The target is the mitochondrial NADH-ubiquinone oxidoreductase 24 kDa subunit homolog C11E3.12 of *Schizosaccharomyces pombe*.

Target sequence: MKPIRFFKPENLQLAKAILARYPLRFQSAALVPLLDLAQRQHGTWIPPTAMYEIASLAGVSIDYVHSLILAYPNDFFWRPKKPRVRICNSWMCQQAAEEQGNSNWDSQCRSVATKYGFDVENTGCLGNCFQGPAMWINDKIYGVNTKEKLVDIMEALTQKKN

Starting nanobody, numbered sequentially along the chain: EVQLVESGGGLVQPGGSLRLSCAASGFTFSSMAMGWFRQAPGQEREFVALITWSGGSTDYEDSAKGRFTISRDNAKNTVYLQMNSLKPEDTGVYFCAASYGVWLDSRGYNYWGQGTQVTVSS

This is the structural model for those sequences.
């Protein structure tokens, strides 16, 4: 039986080149760059077929590959992403919202984002808290300080193009 | 069908040499890592040597280092094991194996040959 194939031919060559940089007895050291390559090929997440091929190439168990993905939840994703908002709930962003008079800011953001069909999550610091309140919308970080600005962003992201 | 056919085994005195060959067919040879395993009577298959897809990297079990050399010729779809300074404990059935990845464990190999007997005795 043929193995499951995920990598395109050019990326399979890159994957093998990555593996060649590490000792044959320590190929597991190549897993992070291999997972990154797989996610870049697939778009925004790592499908099971990629996990199986990576495990096979590097000589590790599929369970080990999966555990590594789970260990880096901000970098690697193992499910298709729905459109989503990640609202920073760090102390600094909470303070920024309170200073702007938005003590229920999280609730307001959830209400708006949900209305536009986005999944809403909380997250820790996004590295932009000094321009807070911060949120991650799909793959971009935004500093959003008014409900009107959030609505404008959501309108722009959900408008269909002709 | 995938086939791996070993040859070159035999009886040799301690200190002697043998060169094993493994002819491969039924798959893209250059896409697979190749290994040699040895099985003595009453024992599990043991890793002996591994060579990567292009032949750029090799590894050996500890007792084989310095005595055995694995090589491959991708144009001939053949992998070799040159065994020098043979010892009685090298006696066993030697299996050629192919894997899509880099594995030091027999469980990571997808295709196996039937084996060739190597006997080292005085």
């Amino acid at each position: 039986m043929k193995p499951i194939r995920f990598f395109k031919p050019e990326n399979l060559q890159l994957a093998k080149a990555i593996l060649a940089r590490y000792p044959l007895r320590f190929q597991s050291a190549a897993l992070v760059p291999l997972l990154d390559l797989a996610q870049r090929q697939h778009g925004t997440w790592i499908p099971p077929t990629a996990m199986y091929e990576i495990a096979s190439l590097a000589g590790v168990s599929i369970d080990y590959v999966h555990s590594l993905i789970l260990a880096y939840p901000n970098d690697f994703f193992w499910r298709p992403k729905k459109p989503r908002v990640r609202i920073c709930n760090s102390w600094m962003c909470q303070q920024a919202a309170e200073e702007q008079g938005n003590s229920n800011w999280d609730s307001q953001c959830r209400s708006v984002a949900t209305k536009y069909g986005f999944d809403v999550e909380n997250t820790g610091c996004l590295g932009n808290c000094f321009q807070g309140p911060a949120m991650w919308i799909n793959d971009k970080i935004y500093g959003v300080n008014t409900k009107e600005k959030l609505v404008d962003i959501m309108e722009a992201l959900t408008q269909k193009k002709n | 069908e995938v086939q791996l056919v070993e040859s070159g085994g035999g009886l040799v005195q301690p200190g002697g040499s043998l060169r094993l060959s493994c002819a491969a067919s039924g798959f893209t040879f250059s896409s697979m890592a190749m290994g040699w395993f040895r099985q003595a009577p009453g024992q599990e298959r043991e890793f002996v040597a591994l060579i990567t897809w292009s032949g750029g990297s090799t590894d050996y079990e500890d007792s084989a280092k310095g005595r055995f050399t694995i090589s491959r010729d991708n144009a001939k779809n053949t992998v070799y094991l040159q065994m020098n300074s043979l010892k009685p404990e090298d006696t066993g059935v030697y299996f050629c194996a192919a894997s899509y990845g880099v594995w030091l464990d027999s469980r990571g190999y997808n295709y196996w040959g039937q084996g060739t007997q190597v006997t080292v005795s005085s």

All structures and outcomes are computed rather than measured, and may not reflect real binding.

The first step sets Ser31→Asn/Trp53→Gln against the starting template: the variant is predicted to bind more weakly. In the template, Trp53 of CDR2 rests against target Lys16, which Ser31 of CDR1 only grazes. The variant cannot be placed reliably on the target. Losing an aromatic face beside the lysine is a plausible cause, but the two changes cannot be separated, and neither is kept.

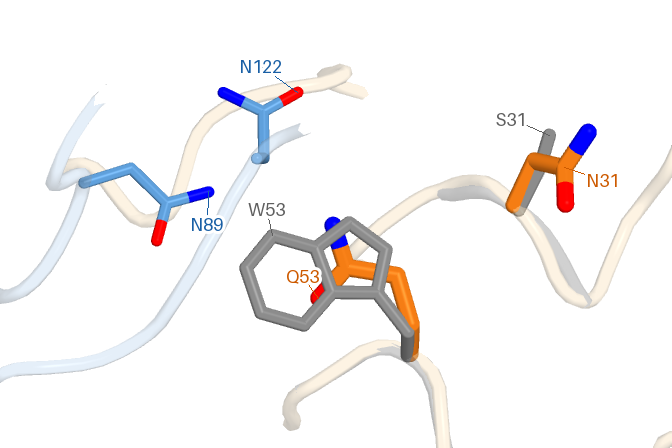
Ser31→Asn/Trp53→Gln, with the old binder overlaid on the new pose, old side chains in gray, new ones in orange, and target Asn89 and Asn122 in blue. The close-ups each come from a single predicted structure, whose polar contacts are dashed; the text follows the consensus of the predictions, so the two can differ.

What Ser31→Asp/Tyr100→Trp does is strengthen predicted binding. Asp31 forms a backbone hydrogen bond to target Lys16, while in CDR3 Trp100 lies against target Pro3, as the tyrosine did. A carboxylate may suit the nearby positive charge, and an indole offers more packing surface, although this step alone cannot apportion the credit. The double variant becomes the template.

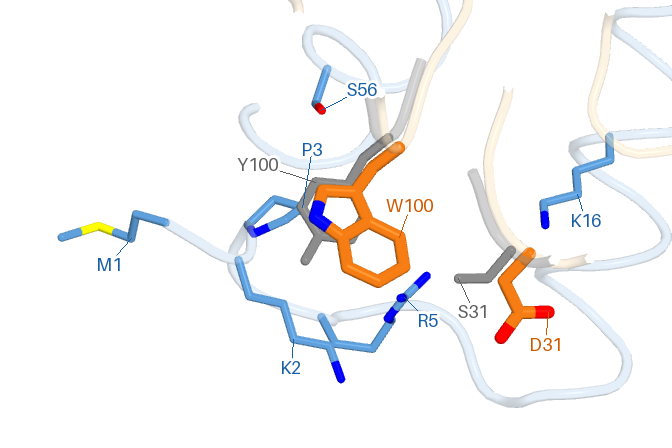
Ser31→Asp/Tyr100→Trp, with target Met1, Lys2, Pro3, Arg5, Lys16 and Ser56.

For the Gly101→Asn variant, binding is expected to deteriorate sharply. Gly101 of CDR3 makes only marginal contact with target Ser56 and Leu57, and with asparagine there the binding mode becomes uncertain. The loop may have no room for a side chain, or may need a backbone conformation that glycine adopts most easily. Gly101 is retained.

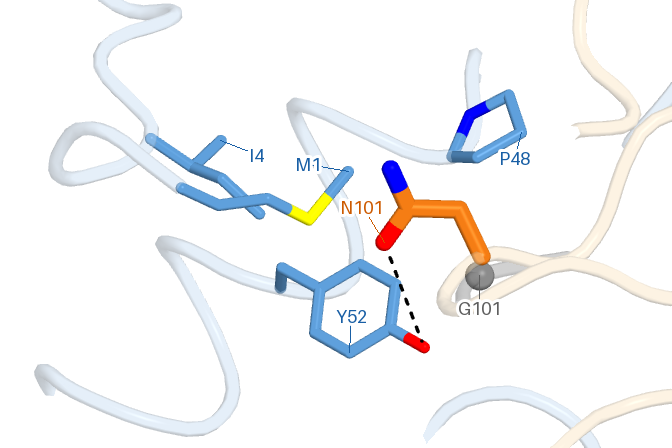
Gly101→Asn, with the old binder overlaid on the new pose, and target Met1, Ile4, Pro48 and Tyr52.

Compared with the template, the Met32→His variant is predicted to bind about equally well. Neither residue at this CDR1 position makes a lasting contact with the target. Elsewhere, Asp31 gains a salt bridge to target Arg5, and Trp100 gains a hydrogen bond to target Glu53 and packing against target Leu57. Binder Leu50 loses contact with target Leu24, and binder Lys65 no longer sits near the like-charged target Arg25. These shifts bring no evident net benefit, and the template is unchanged.

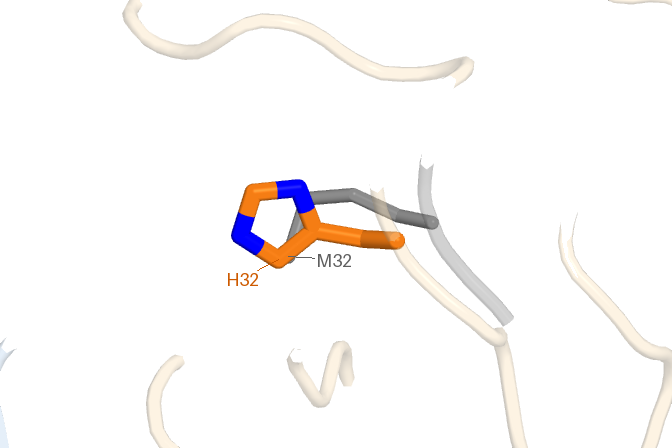
Met32→His, with no target residue close enough to be drawn.

The effect of Asp31→Ser is a large reduction in predicted binding. The template's backbone hydrogen bond to target Lys16 gives way to a complex with no dependable arrangement. Because this change restores the original serine while leaving Trp100 in place, it indicates that the tryptophan alone does not sustain the earlier gain. Asp31 stays.

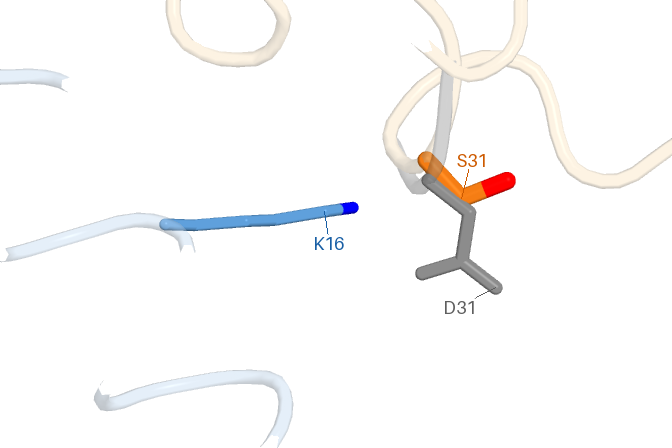
Asp31→Ser, with target Lys16.

For the Asp31→Thr variant, computed binding falls steeply. Where aspartate bonded to target Lys16, threonine leaves the binder without a well-defined position. Like serine, it is small and polar but neutral, which suggests that a hydroxyl cannot replace the carboxylate near target Arg5 and Lys16. The change is discarded.

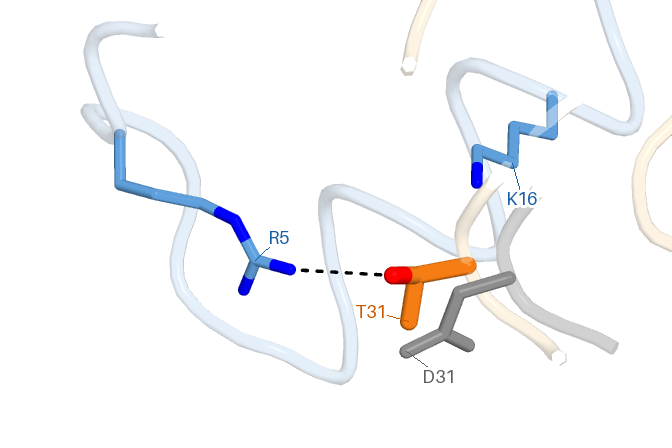
Asp31→Thr, with target Arg5 and Lys16.

Set against the template, the Met32→Tyr variant is predicted to bind far more tightly. Tyr32 reaches target Pro3, whereas methionine had no stable partner. Binder Trp100 also gains packing against target Leu12 and Leu57 and a hydrogen bond to target Glu53, while binder Leu50 parts from target Leu24. Histidine produced several of the same shifts without benefit, so the likelier sources of the gain are the contacts with Pro3 and Leu12. Aromatic faces are generally good partners for a proline ring. Tyr32 enters the template.

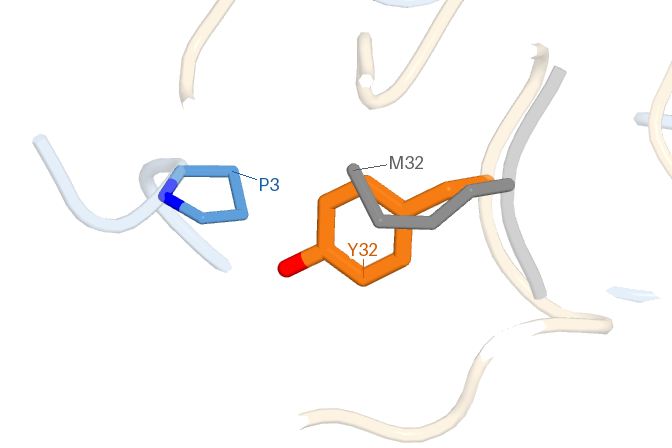
Met32→Tyr, with target Pro3.

What Asn110→Trp does is reduce predicted binding. Asn110 of CDR3 hydrogen-bonds to the backbone of target Met1 through both its main chain and its side chain. Tryptophan instead spreads over target Met1, Lys2, Pro3 and Ser56, and binder Trp100 also gains contact with that serine. The broader packing apparently fails to repay the lost hydrogen bonds, and Asn110 is kept.

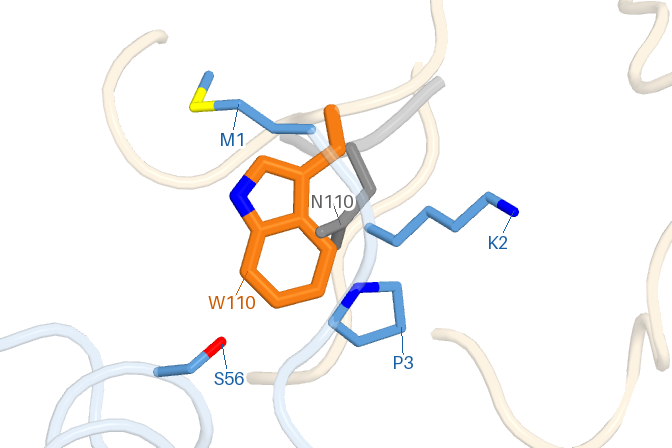
Asn110→Trp, with target Met1, Lys2, Pro3 and Ser56.

For the Leu104→Arg variant, binding is expected to weaken. Leu104 of CDR3 lies against target Arg25, so the change replaces a nonpolar contact with neighbouring positive charges. Binder Asp59 also stops packing against target Leu24 and Arg25. Repulsion is a reasonable explanation, and a new salt bridge from Asp31 to target Lys16 does not appear to offset it. The template stands.

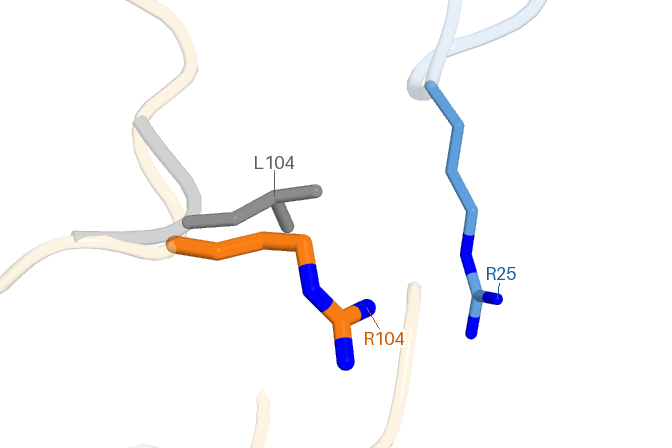
Leu104→Arg, with target Arg25.

Relative to the template, the Tyr111→Val variant is modelled as the weaker binder. Tyr111 of CDR3 only brushes target Met1, Lys2 and Pro3. Valine packs against that methionine, as binder Phe27 and Tyr32 now do, and binder Lys65 is no longer close to target Arg25. These seemingly favourable shifts do not explain the result. Tyr111 remains.

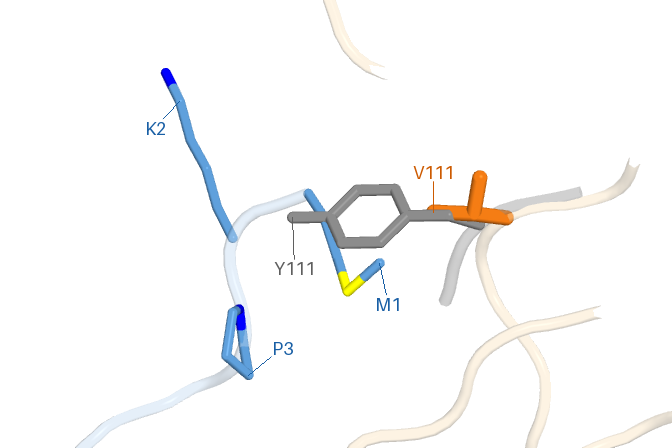
Tyr111→Val, with target Met1, Lys2 and Pro3.

The effect of Leu104→Phe is a slight increase in predicted binding. Phenylalanine keeps the contact with target Arg25 and extends to target Leu24, although binder Asp59 gives up its packing against both. An aromatic ring can lie along either an arginine or a leucine, and the exchange with Asp59 may be why the gain is small. Phe104 is carried forward.

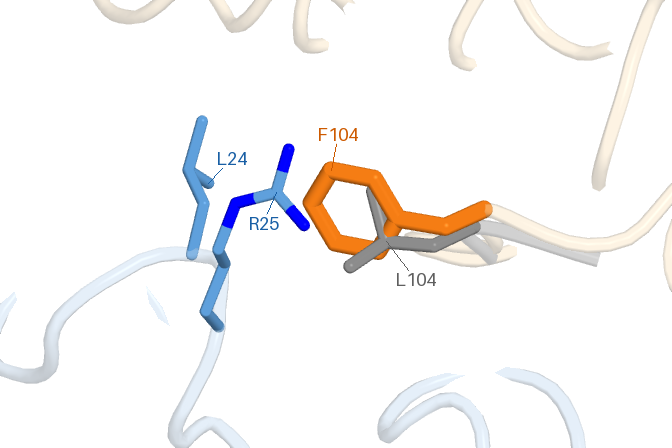
Leu104→Phe, with target Leu24 and Arg25.

For the Asp31→Gln variant, computed binding declines. Glutamine preserves the backbone hydrogen bond to target Lys16, and binder Tyr111 gains contact with target Lys2. However, binder Thr52 leaves target Leu24, and binder Val102 loses its main-chain hydrogen bond with target Leu57. Taken with serine and threonine, this result suggests that the negative charge matters beyond the backbone bond, even without a steady salt bridge in the template. Asp31 is again retained.

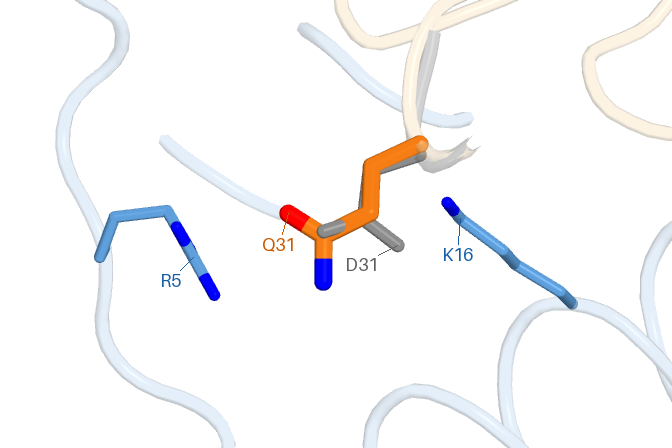
Asp31→Gln, with target Arg5 and Lys16.

Compared with the template, the Thr58→Trp/Phe104→Ala variant is predicted to bind far more weakly. Position 58 in CDR2 scarcely reaches target Leu24 with either side chain, whereas Ala104 loses the hold that phenylalanine had on target Leu24 and Arg25. New packing of binder Trp53 against target Leu19, and of binder Asp59 against target Arg25, does not compensate. Removal of the phenyl ring is the more likely cause, though a cost from Trp58 cannot be excluded. Neither change is adopted.

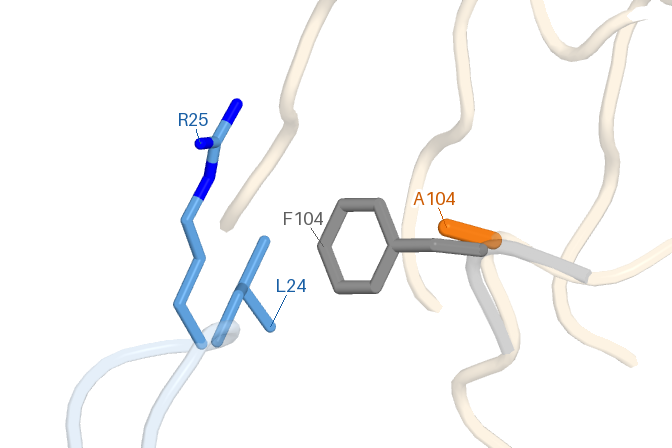
Phe104→Ala, with target Leu24 and Arg25.

What Asn110→Ile does is lower predicted binding slightly. Isoleucine keeps the contact that Asn110 makes with target Pro3 in this template, but loses the hydrogen bonds to target Met1. Binder Tyr111 now packs against that methionine and bonds to its backbone, which may soften the loss. Binder Trp100 also gains contact with target Ser56, while binder Thr52 separates from target Leu24. The template keeps Asn110.

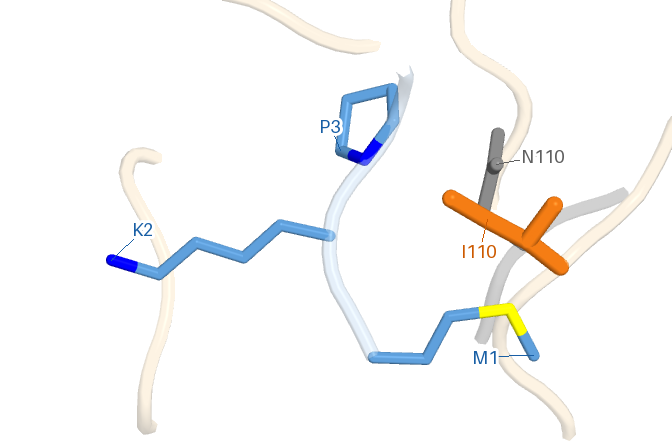
Asn110→Ile, with target Met1, Lys2 and Pro3.

The best design of the series carries Ser31→Asp/Met32→Tyr/Tyr100→Trp/Leu104→Phe. It is predicted to bind far more tightly than the starting nanobody, and its interface is modelled with confidence.

Final sequence: EVQLVESGGGLVQPGGSLRLSCAASGFTFSDYAMGWFRQAPGQEREFVALITWSGGSTDYEDSAKGRFTISRDNAKNTVYLQMNSLKPEDTGVYFCAASWGVWFDSRGYNYWGQGTQVTVSS

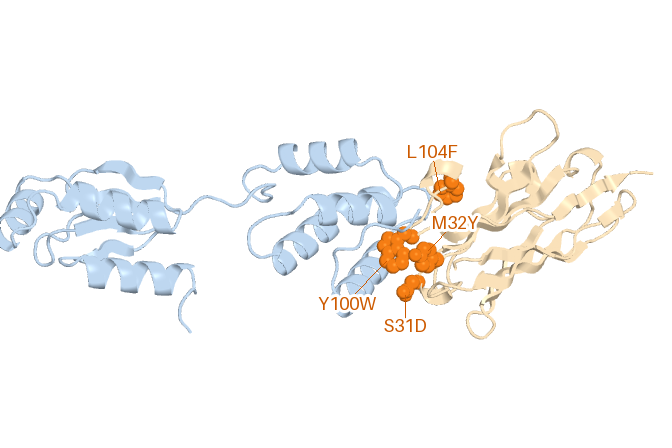
The whole final complex, with the target in pale blue, the binder in pale orange and the side chains that differ from the start as orange spheres.

The predictions favour a binder that combines aromatic packing with hydrogen bonds to the target's backbone. Near the target's N-terminus, binder Tyr32 and Trp100 both meet target Pro3, and the tryptophan also reaches target Arg5, Leu12, Glu53 and Leu57, although its own contribution is never isolated. Aspartate is preferred at binder position 31, beside target Lys16, and asparagine at position 110, where it secures the backbone of target Met1. Against target Leu24 and Arg25, position 104 does best with a large nonpolar side chain, phenylalanine slightly ahead of leucine.

Unchanged residues complete the modelled interface. Binder Thr52, Ser57 and Val102 surround target Leu24, binder Asp59 and Tyr60 make polar contacts with target Arg25, and binder Trp53 covers target Lys16. Binder Val102 and Trp103 bond to the backbone of target Leu57 and Ser56, respectively. The predictions favour keeping Gly101 and Tyr111 in the binder, and probably Trp53. They argue against neutral polar residues at position 31, a positive charge or probably a very small side chain at position 104, and trading the hydrogen bonds of position 110 for hydrophobic bulk.